Engineer: What surface does the binder cover?

Analyst: A largely hydrophobic patch of strands and an adjoining helix on bacterial PRTRC system protein B. All structures and binding effects here are computed, not measured.

Engineer: The target sequence is: MSDHSTHFEASGGGLVLTAAILLYRHEAPRNLKPYSAARDDAPAFASIHAVKLDDEAQPTIAAGVPLSHAHLRQWTEALGRTVIPEILPDNVLVVHPDILAWWVPEQVRPAYFALSAPPAGLRVLSARTTVPVPYPAHLFIATRSGLGVYSLPRNERPTADTPVLHSPILNVFVDGQLCWGNIPTPKALSIASITEYEAAVFDSWSTHPNLRQDLTISGKGGLIRLWDDLAARRATRFPVSRLKPFGAANRRQVRHPKVTAAASTTTVGKLISGSRL

The starting 93-residue minibinder, our first parent sequence, is: SPEFLRELVEIFSSGRLTEESIRQLQDVLNRYPEILEIIILIARDENGRFIWFLAVVYRDEDGELTILTISPDPRYRIRVTREDGRFKVEFLS

Here is the predicted structure of the unmutated complex.
């Protein structure tokens, strides 16, 4: 290799430069390299450079060596770690460094109500009530920005084409995001954190609907009366037909005076794809 | 915005550094003669996790050398400059 060398100087911000891989065009050498194709029409070469400290503790770049299968295997594992080796729970849909998605089946479990302005005529719910209620099957999508909470139309593992419904949970905004309030967010976006995410949804106190109830459920009475009726009847299943489809039309669709815009239905696959950003 | 940028972002968005990633980046370098070098920078964060960035050295429409960087996370911004055959890498917080 000629005197073409690359020098790197790194400065802080919480990151430490560790290695560099250079891809460049080179005059066609007659020798074959692991990632060289041909002599006279040589494609881009790849070399890897370690970072060392000199006697004055300054970072310096070592001379490059050809990039090998062993180098790639090492860094593929170090950089591409998205899953710690463990048995995946059956209900996990996506494990990725930036997104965790899972579903839970329908279930009866305690709900916690601390209603700030309860409507008249409630049978069970009052200012502070803990009571078993039925939940529909739910989809959860965790990202660095928060937790998406959605209902599923059927009590089964969803597919990419499964339509998504609004969640009837009071602490969930119309865009599907959980209102965290003072609840600490999990430290890691990982399977180990699923219990913490679910507790934030199911074990937190509900004070009032966080959104327009006409966008979440159909029929009369609103969310609080629906929950009160389910609790009073000791219902074992949530009436999923009351839940409206989730879609972008809820947030920015402009209704044309001469055209009735139908709410756009999103699917599990579209929602997961849109959440990565 | 350079035409090759979309291709590089697509390759980078997989989040994985593999033999296929290297081949794809080499293919981009070969197809766009304005690109002089593609640099993969591997760094360790405060939690000991490894992350990688792309830096692309190319000649713009005015013939001037420009370095463009691609970061995996908006919190980890990087500036790469070059003077007399040396690269300076700055991690911005």
């Amino acid at each position: 290799m000629s005197d073409h060398s690359t020098h790197f100087e790194a400065s802080g911000g919480g990151l430490v430069l560790t290695a560099a891989i250079l891809l460049y065009r080179h005059e066609a050498p007659r020798n074959l390299k692991p990632y060289s194709a041909a002599r006279d029409d040589a494609p881009a070469f790849a070399s890897i450079h370690a970072v060392k400290l000199d006697d004055e503790a300054q970072p310096t770049i070592a001379a490059g060596v050809p990039l090998s299968h062993a180098h790639l295997r090492q860094w593929t594992e170090a950089l591409g770690r998205t899953v710690i080796p463990e048995i995946l729970p059956d209900n996990v849909l996506v494990v990725h460094p930036d997104i965790l998605a899972w579903w839970v089946p329908e279930q009866v479990r305690p709900a916690y109500f601390a209603l700030s302005a309860p409507p008249a005529g409630l049978r069970v719910l009052s200012a502070r009530t803990t009571v078993p209620v039925p939940y529909p099957a739910h989809l959860f999508i965790a990202t660095r920005s928060g937790l998406g909470v959605y209902s599923l139309p059927r009590n089964e593992r969803p597919t990419a084409d499964t339509p998504v419904l609004h969640s009837p949970i009071l602490n969930v905004f119309v865009d599907g995001q959980l209102c965290w309030g003072n609840i600490p967010t999990p430290k890691a976006l990982s399977i180990a954190s699923i219990t913490e995410y679910e507790a934030a949804v199911f074990d937190s106190w509900s004070t009032h609907p966080n959104l327009r109830q006409d966008l979440t459920i159909s029929g009369k009475g609103g969310l609080i009366r629906l929950w009160d009726d389910l609790a009073a009847r000791r219902a074992t299943r949530f009436p999923v037909s009351r839940l409206k489809p989730f879609g972008a039309a809820n947030r920015r669709q402009v209704r044309h005076p001469k055209v009735t815009a139908a709410a756009s239905t999103t699917t599990v696959g579209k929602l997961i794809s849109g959440s990565r950003l | 915005s350079p035409e090759f940028l979309r291709e590089l972002v697509e390759i980078f968005s997989s989040g994985r550094l593999t033999e296929e990633s290297i081949r794809q980046l080499q293919d981009v370098l070969n197809r766009y003669p304005e690109i002089l070098e593609i640099i993969i920078l591997i760094a360790r964060d405060e939690n000991g996790r490894f992350i990688w960035f792309l830096a692309v050295v190319y000649r713009d429409e005015d013939g001037e050398l420009t370095i463009l960087t691609i970061s995996p996370d908006p919190r980890y911004r990087i500036r790469v400059t070059r003077e007399d055959g040396r690269f300076k890498v700055e991690f911005l917080s």

Does the binder variant p.Pro33Leu/p.Ile35Thr bind less well than that parent?

Analyst: No, it is predicted to bind about as well. Loop position 33 only grazes target Arg25 either way. Position 35 hydrogen-bonds to that arginine through its backbone, which threonine preserves.

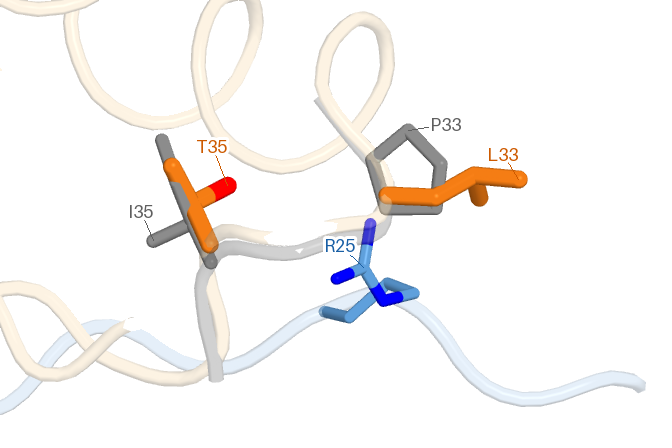
Substitutions p.Pro33Leu/p.Ile35Thr beside target Arg25, with old side chains gray, new ones orange and target residues blue. Here and below, any dashes link polar atoms that lie close in one sampled model; the text counts only contacts that most of the models share.

Engineer: If we make p.Asn30Leu/p.Phe87Tyr, do we lose affinity?

Analyst: No, predicted affinity holds, and the parent stays. Helical Leu30 rests against target Pro43 and Ala44, which asparagine only brushes. Strand position 87, however, loses its packing and backbone bonds along target Thr6 to Glu9. The effects may cancel.

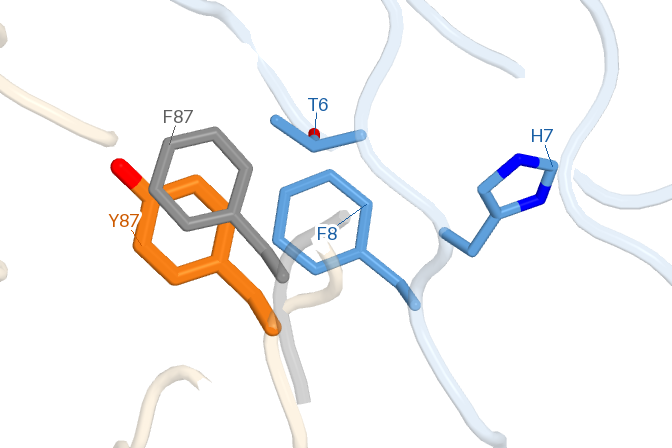
Substitution p.Phe87Tyr with target Thr6, His7 and Phe8.

Engineer: What is the expected outcome of p.Asn30Leu/p.Phe50Tyr?

Analyst: Likely improved, so this becomes the parent sequence. Leu30 makes the same new contacts. Tyr50 keeps phenylalanine's place against target Thr18, Trp75, Ala78 and Leu79, and adds a backbone hydrogen bond to target Thr82. Neither substitution can be credited alone.

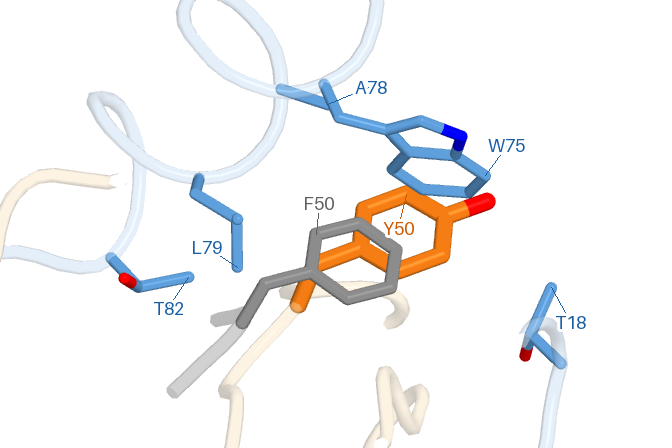
Substitution p.Phe50Tyr with target Thr18, Trp75, Ala78, Leu79 and Thr82.

Engineer: Does p.Leu29Met/p.Phe53Gln bind less well than the new parent?

Analyst: Yes, less well in the prediction. Met29, like leucine, touches target Leu23 and Tyr24. Strand residue Gln53 gives up phenylalanine's contact with target Leu15, so lost hydrophobic cover is a plausible cause.

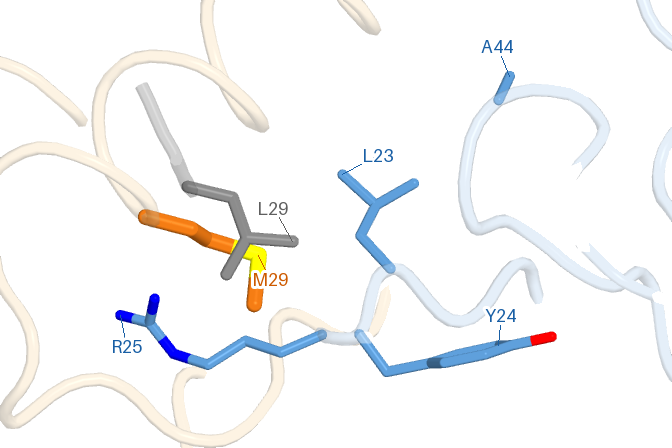
Substitution p.Leu29Met with target Leu23, Tyr24, Arg25 and Ala44.

Engineer: Do we lose affinity with p.Ile40Tyr/p.Tyr76Ser?

Analyst: Yes, computed affinity falls. Tyr40 retains the backbone pairing and packing with target Ile21, but the small Ser76 loses a loop contact with target Leu15. Binder Ile22 also leaves target Leu72. Either added bulk or lost cover could be responsible.

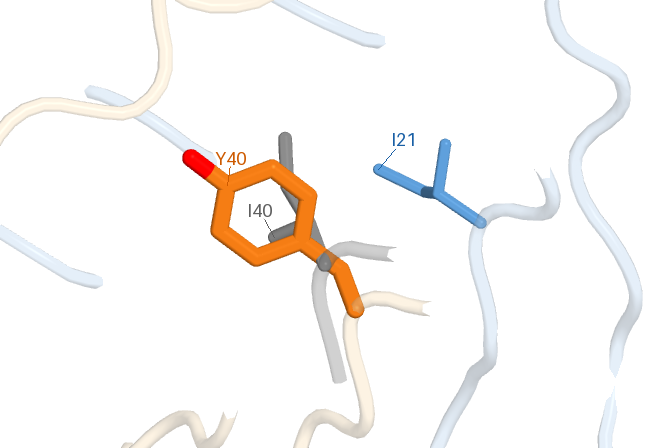
Substitution p.Ile40Tyr with target Ile21.

Engineer: How should p.Arg86Glu/p.Phe87Tyr compare with the parent?

Analyst: Binding is predicted to improve, and both substitutions carry forward. In the parent, these positions already lie against target Thr60 and Ile61, rather than their starting partners near the target's N-terminus. Glu86 now adds a salt bridge to target Lys52, which arginine cannot offer, and Tyr87 adds backbone pairing with target Ile61.

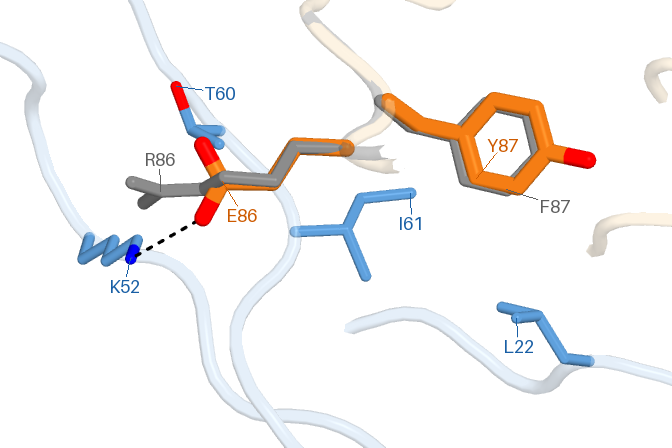
Substitutions p.Arg86Glu/p.Phe87Tyr with target Leu22, Lys52, Thr60 and Ile61.

Engineer: Is p.Ile40Trp/p.Ala43Ile a weaker binder than this parent?

Analyst: Yes, it is modelled as weaker. Trp40 keeps its backbone bond to target Ile21 but stops packing against it. Ile43 engages target Leu15 and Leu17, which alanine hardly reaches, while binder Ile51 and Phe53 lose target Leu15. A large ring may fit poorly at 40, though this pair doesn't isolate it.

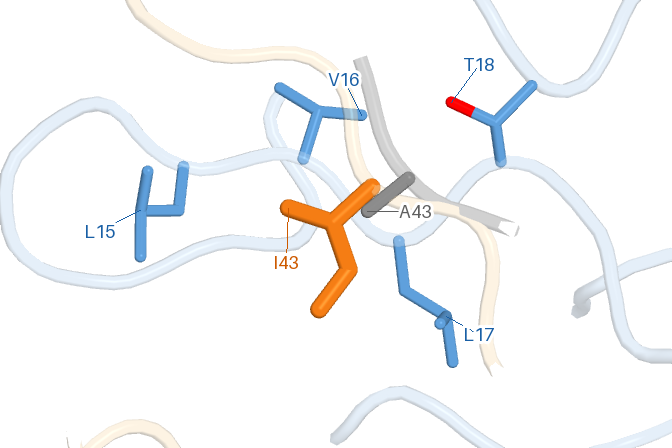
Substitution p.Ala43Ile with target Leu15, Val16, Leu17 and Thr18.

Engineer: Would p.Asn47His/p.Glu86Ser cost affinity?

Analyst: Yes, predicted affinity drops. Loop position 47 has little contact to lose, but Ser86 forfeits the salt bridge to target Lys52. The binder shifts, and its Val89 no longer pairs with target Pro59, suggesting that the glutamate helps anchor this strand.

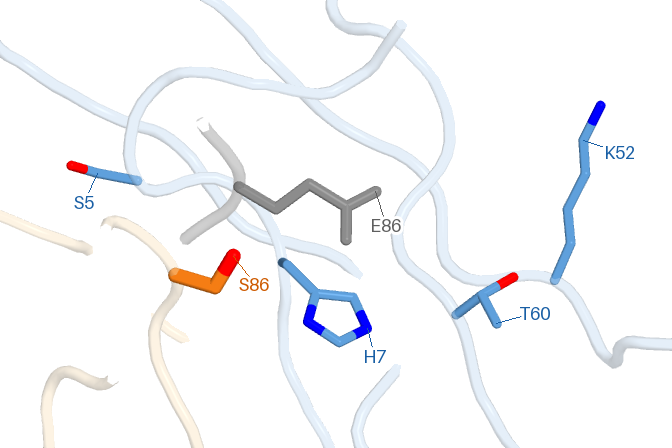
Substitution p.Glu86Ser with target Ser5, His7, Lys52 and Thr60.

Engineer: What do you expect from p.Leu30Glu/p.Asp45Glu?

Analyst: Comparable predicted binding, leaving the parent unchanged. Glu30 loses leucine's contacts with target Pro43 and Ala44, while Glu45, longer than aspartate, settles against target Leu15. One may offset the other.

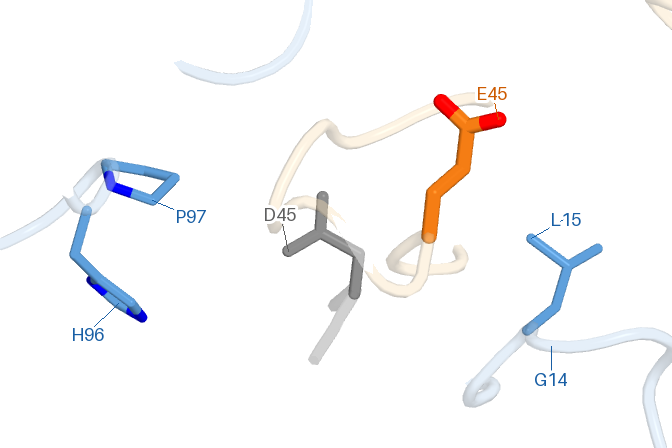
Substitution p.Asp45Glu with target Gly14, Leu15, His96 and Pro97.

Engineer: Does the p.Ile39Tyr/p.Tyr50Trp design bind less well?

Analyst: Yes, far less well, by prediction. Both larger side chains keep their target partners, Leu22 for position 39 and the patch around Trp75 for position 50. But the binder moves: Glu86 loses target Lys52 and Thr60, and Tyr87 stops packing against target Ile61. Extra bulk may be accommodated at that strand's expense.

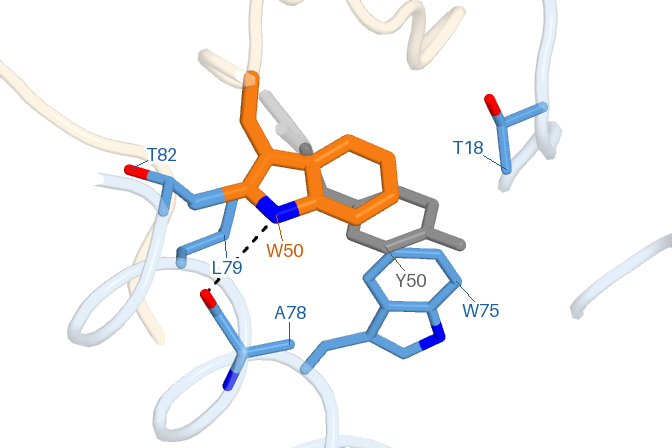
Substitution p.Tyr50Trp with target Thr18, Trp75, Ala78 and Leu79.

Engineer: If we make p.Glu37Gln/p.Arg75Glu, does affinity fall?

Analyst: No, computed affinity is about level, so the parent stands. Strand position 37 trades target Tyr24 for Leu22, and loop position 75 has no lasting contact either way. Binder Leu30 loses its packing, while binder Leu29 gains some against target Arg25.

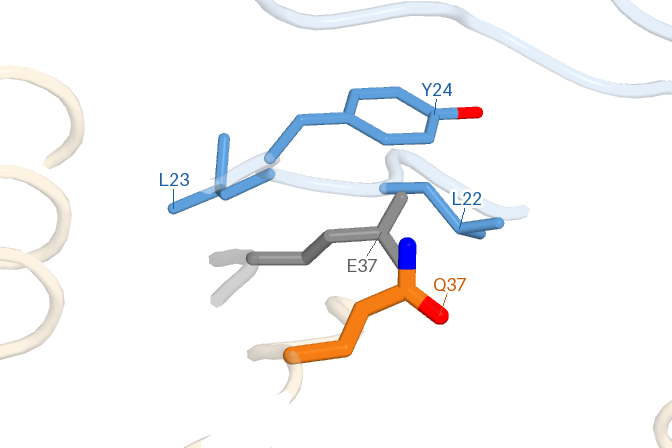
Substitution p.Glu37Gln with target Leu22, Leu23 and Tyr24.

Engineer: Give me the expected outcome of p.Gln26Lys/p.Ala43Val.

Analyst: Likely improved, and it becomes the parent sequence. Helix position 26 keeps target Ala44 and exchanges target Leu23 for Phe45. Val43 fits against target Leu15 and Leu17, although binder Ile51 and Phe53 again lose target Leu15. Lysine's long hydrocarbon stem and valine's extra methyl groups could both suit these nonpolar neighbours.

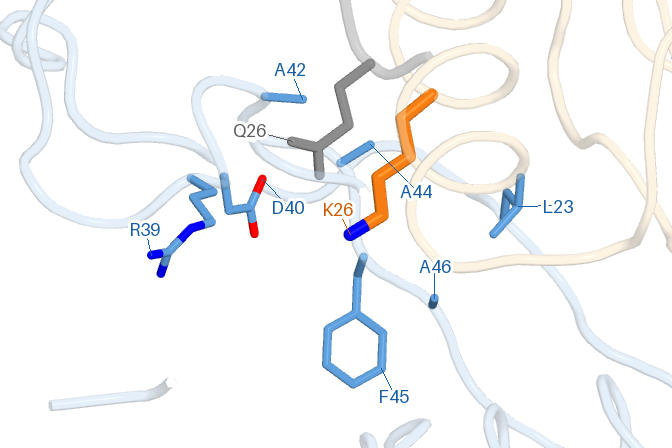
Substitution p.Gln26Lys with target Leu23, Ala44 and Phe45.

Engineer: Does p.Leu17Tyr/p.Glu19Tyr bind less well than that?

Analyst: Yes, predicted binding weakens. Binder Tyr17 still touches target Leu79 but loses target Leu72 and the backbone bond to target Thr76. Tyr19 lacks glutamate's hydrogen bond to target His69. The rings seem to match this target helix less closely.

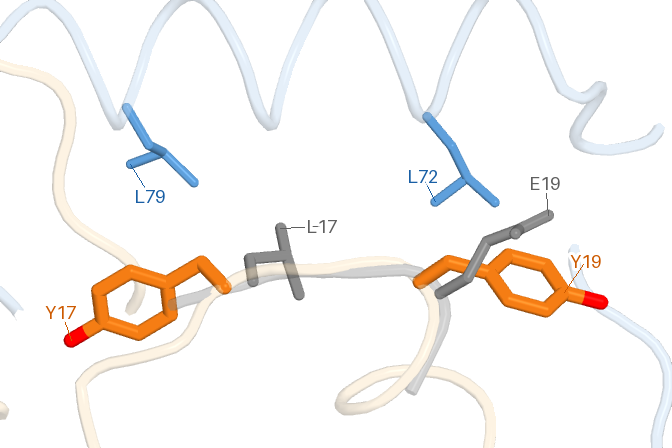
Substitutions p.Leu17Tyr/p.Glu19Tyr with target Leu72 and Leu79.

Engineer: Do we give up affinity with p.Arg44Asp/p.Phe91Met?

Analyst: Yes, modelled affinity declines. Asp44 preserves backbone pairing with target Val16. Met91 gains backbone bonds to target Ser11 and Gly12 but loses phenylalanine's contact with target Leu17, and binder Glu86 leaves target Thr60. Lost packing may matter, as may the charge reversal.

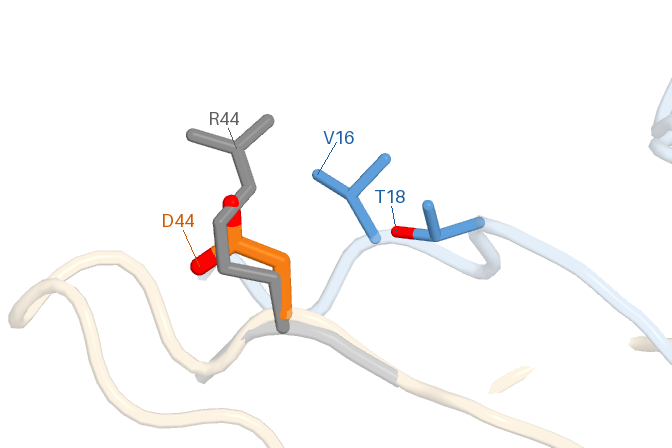
Substitution p.Arg44Asp with target Val16 and Thr18.

Engineer: What is the prediction for p.Pro33Asp/p.Val89Tyr?

Analyst: Likely impaired. Position 33 still only skims target Arg25. Tyr89 spreads across target Pro59, Thr60 and Ile61 but loses valine's backbone pairing with that proline. Binder Glu86 also loses its salt bridge, so the ring may be unseating the strand.

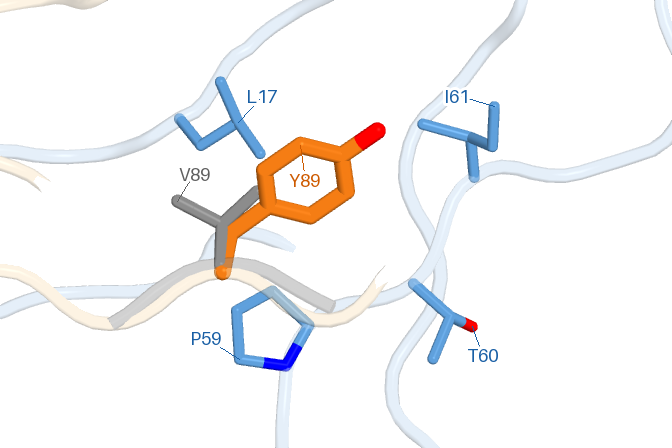
Substitution p.Val89Tyr with target Leu17, Pro59, Thr60 and Ile61.

Engineer: Which design is best overall?

Analyst: The one carrying p.Gln26Lys/p.Asn30Leu/p.Ala43Val/p.Phe50Tyr/p.Arg86Glu/p.Phe87Tyr. It is predicted to bind far better than the start, with a confidently modelled interface.

Its sequence is: SPEFLRELVEIFSSGRLTEESIRQLKDVLLRYPEILEIIILIVRDENGRYIWFLAVVYRDEDGELTILTISPDPRYRIRVTREDGEYKVEFLS

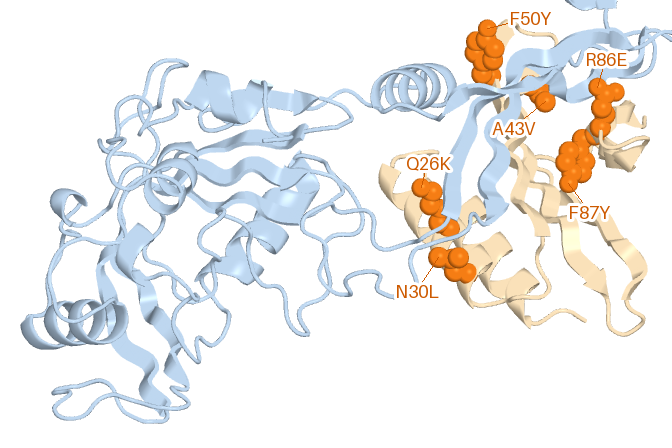
The final complex, with the target pale blue, the binder pale orange and side chains that differ from the start as orange spheres.

Engineer: What does this target want from a binder?

Analyst: The predictions favor backbone pairing in two places: binder residues 38 to 44 along target Val16 to Leu23, and binder Tyr87 and Val89 along target Ile61 and Pro59. Beside the second, they favor an acid at 86 facing target Lys52.

They also favor compact hydrophobic residues at binder positions 39, 40, 43 and 89, aromatics at 76 and 91 over target Leu15, and lysine at 26 against target Phe45. Binder Leu17, Glu19 and Tyr50 hold the target helix.

Binder positions 30, 35, 37, 45 and 75 appear more tolerant. Designs fare worse when they put larger rings at 17, 19, 39, 40, 50 or 89, or replace aromatics around target Leu15 with polar residues. Because the substitutions come in pairs, each single-position preference remains an inference.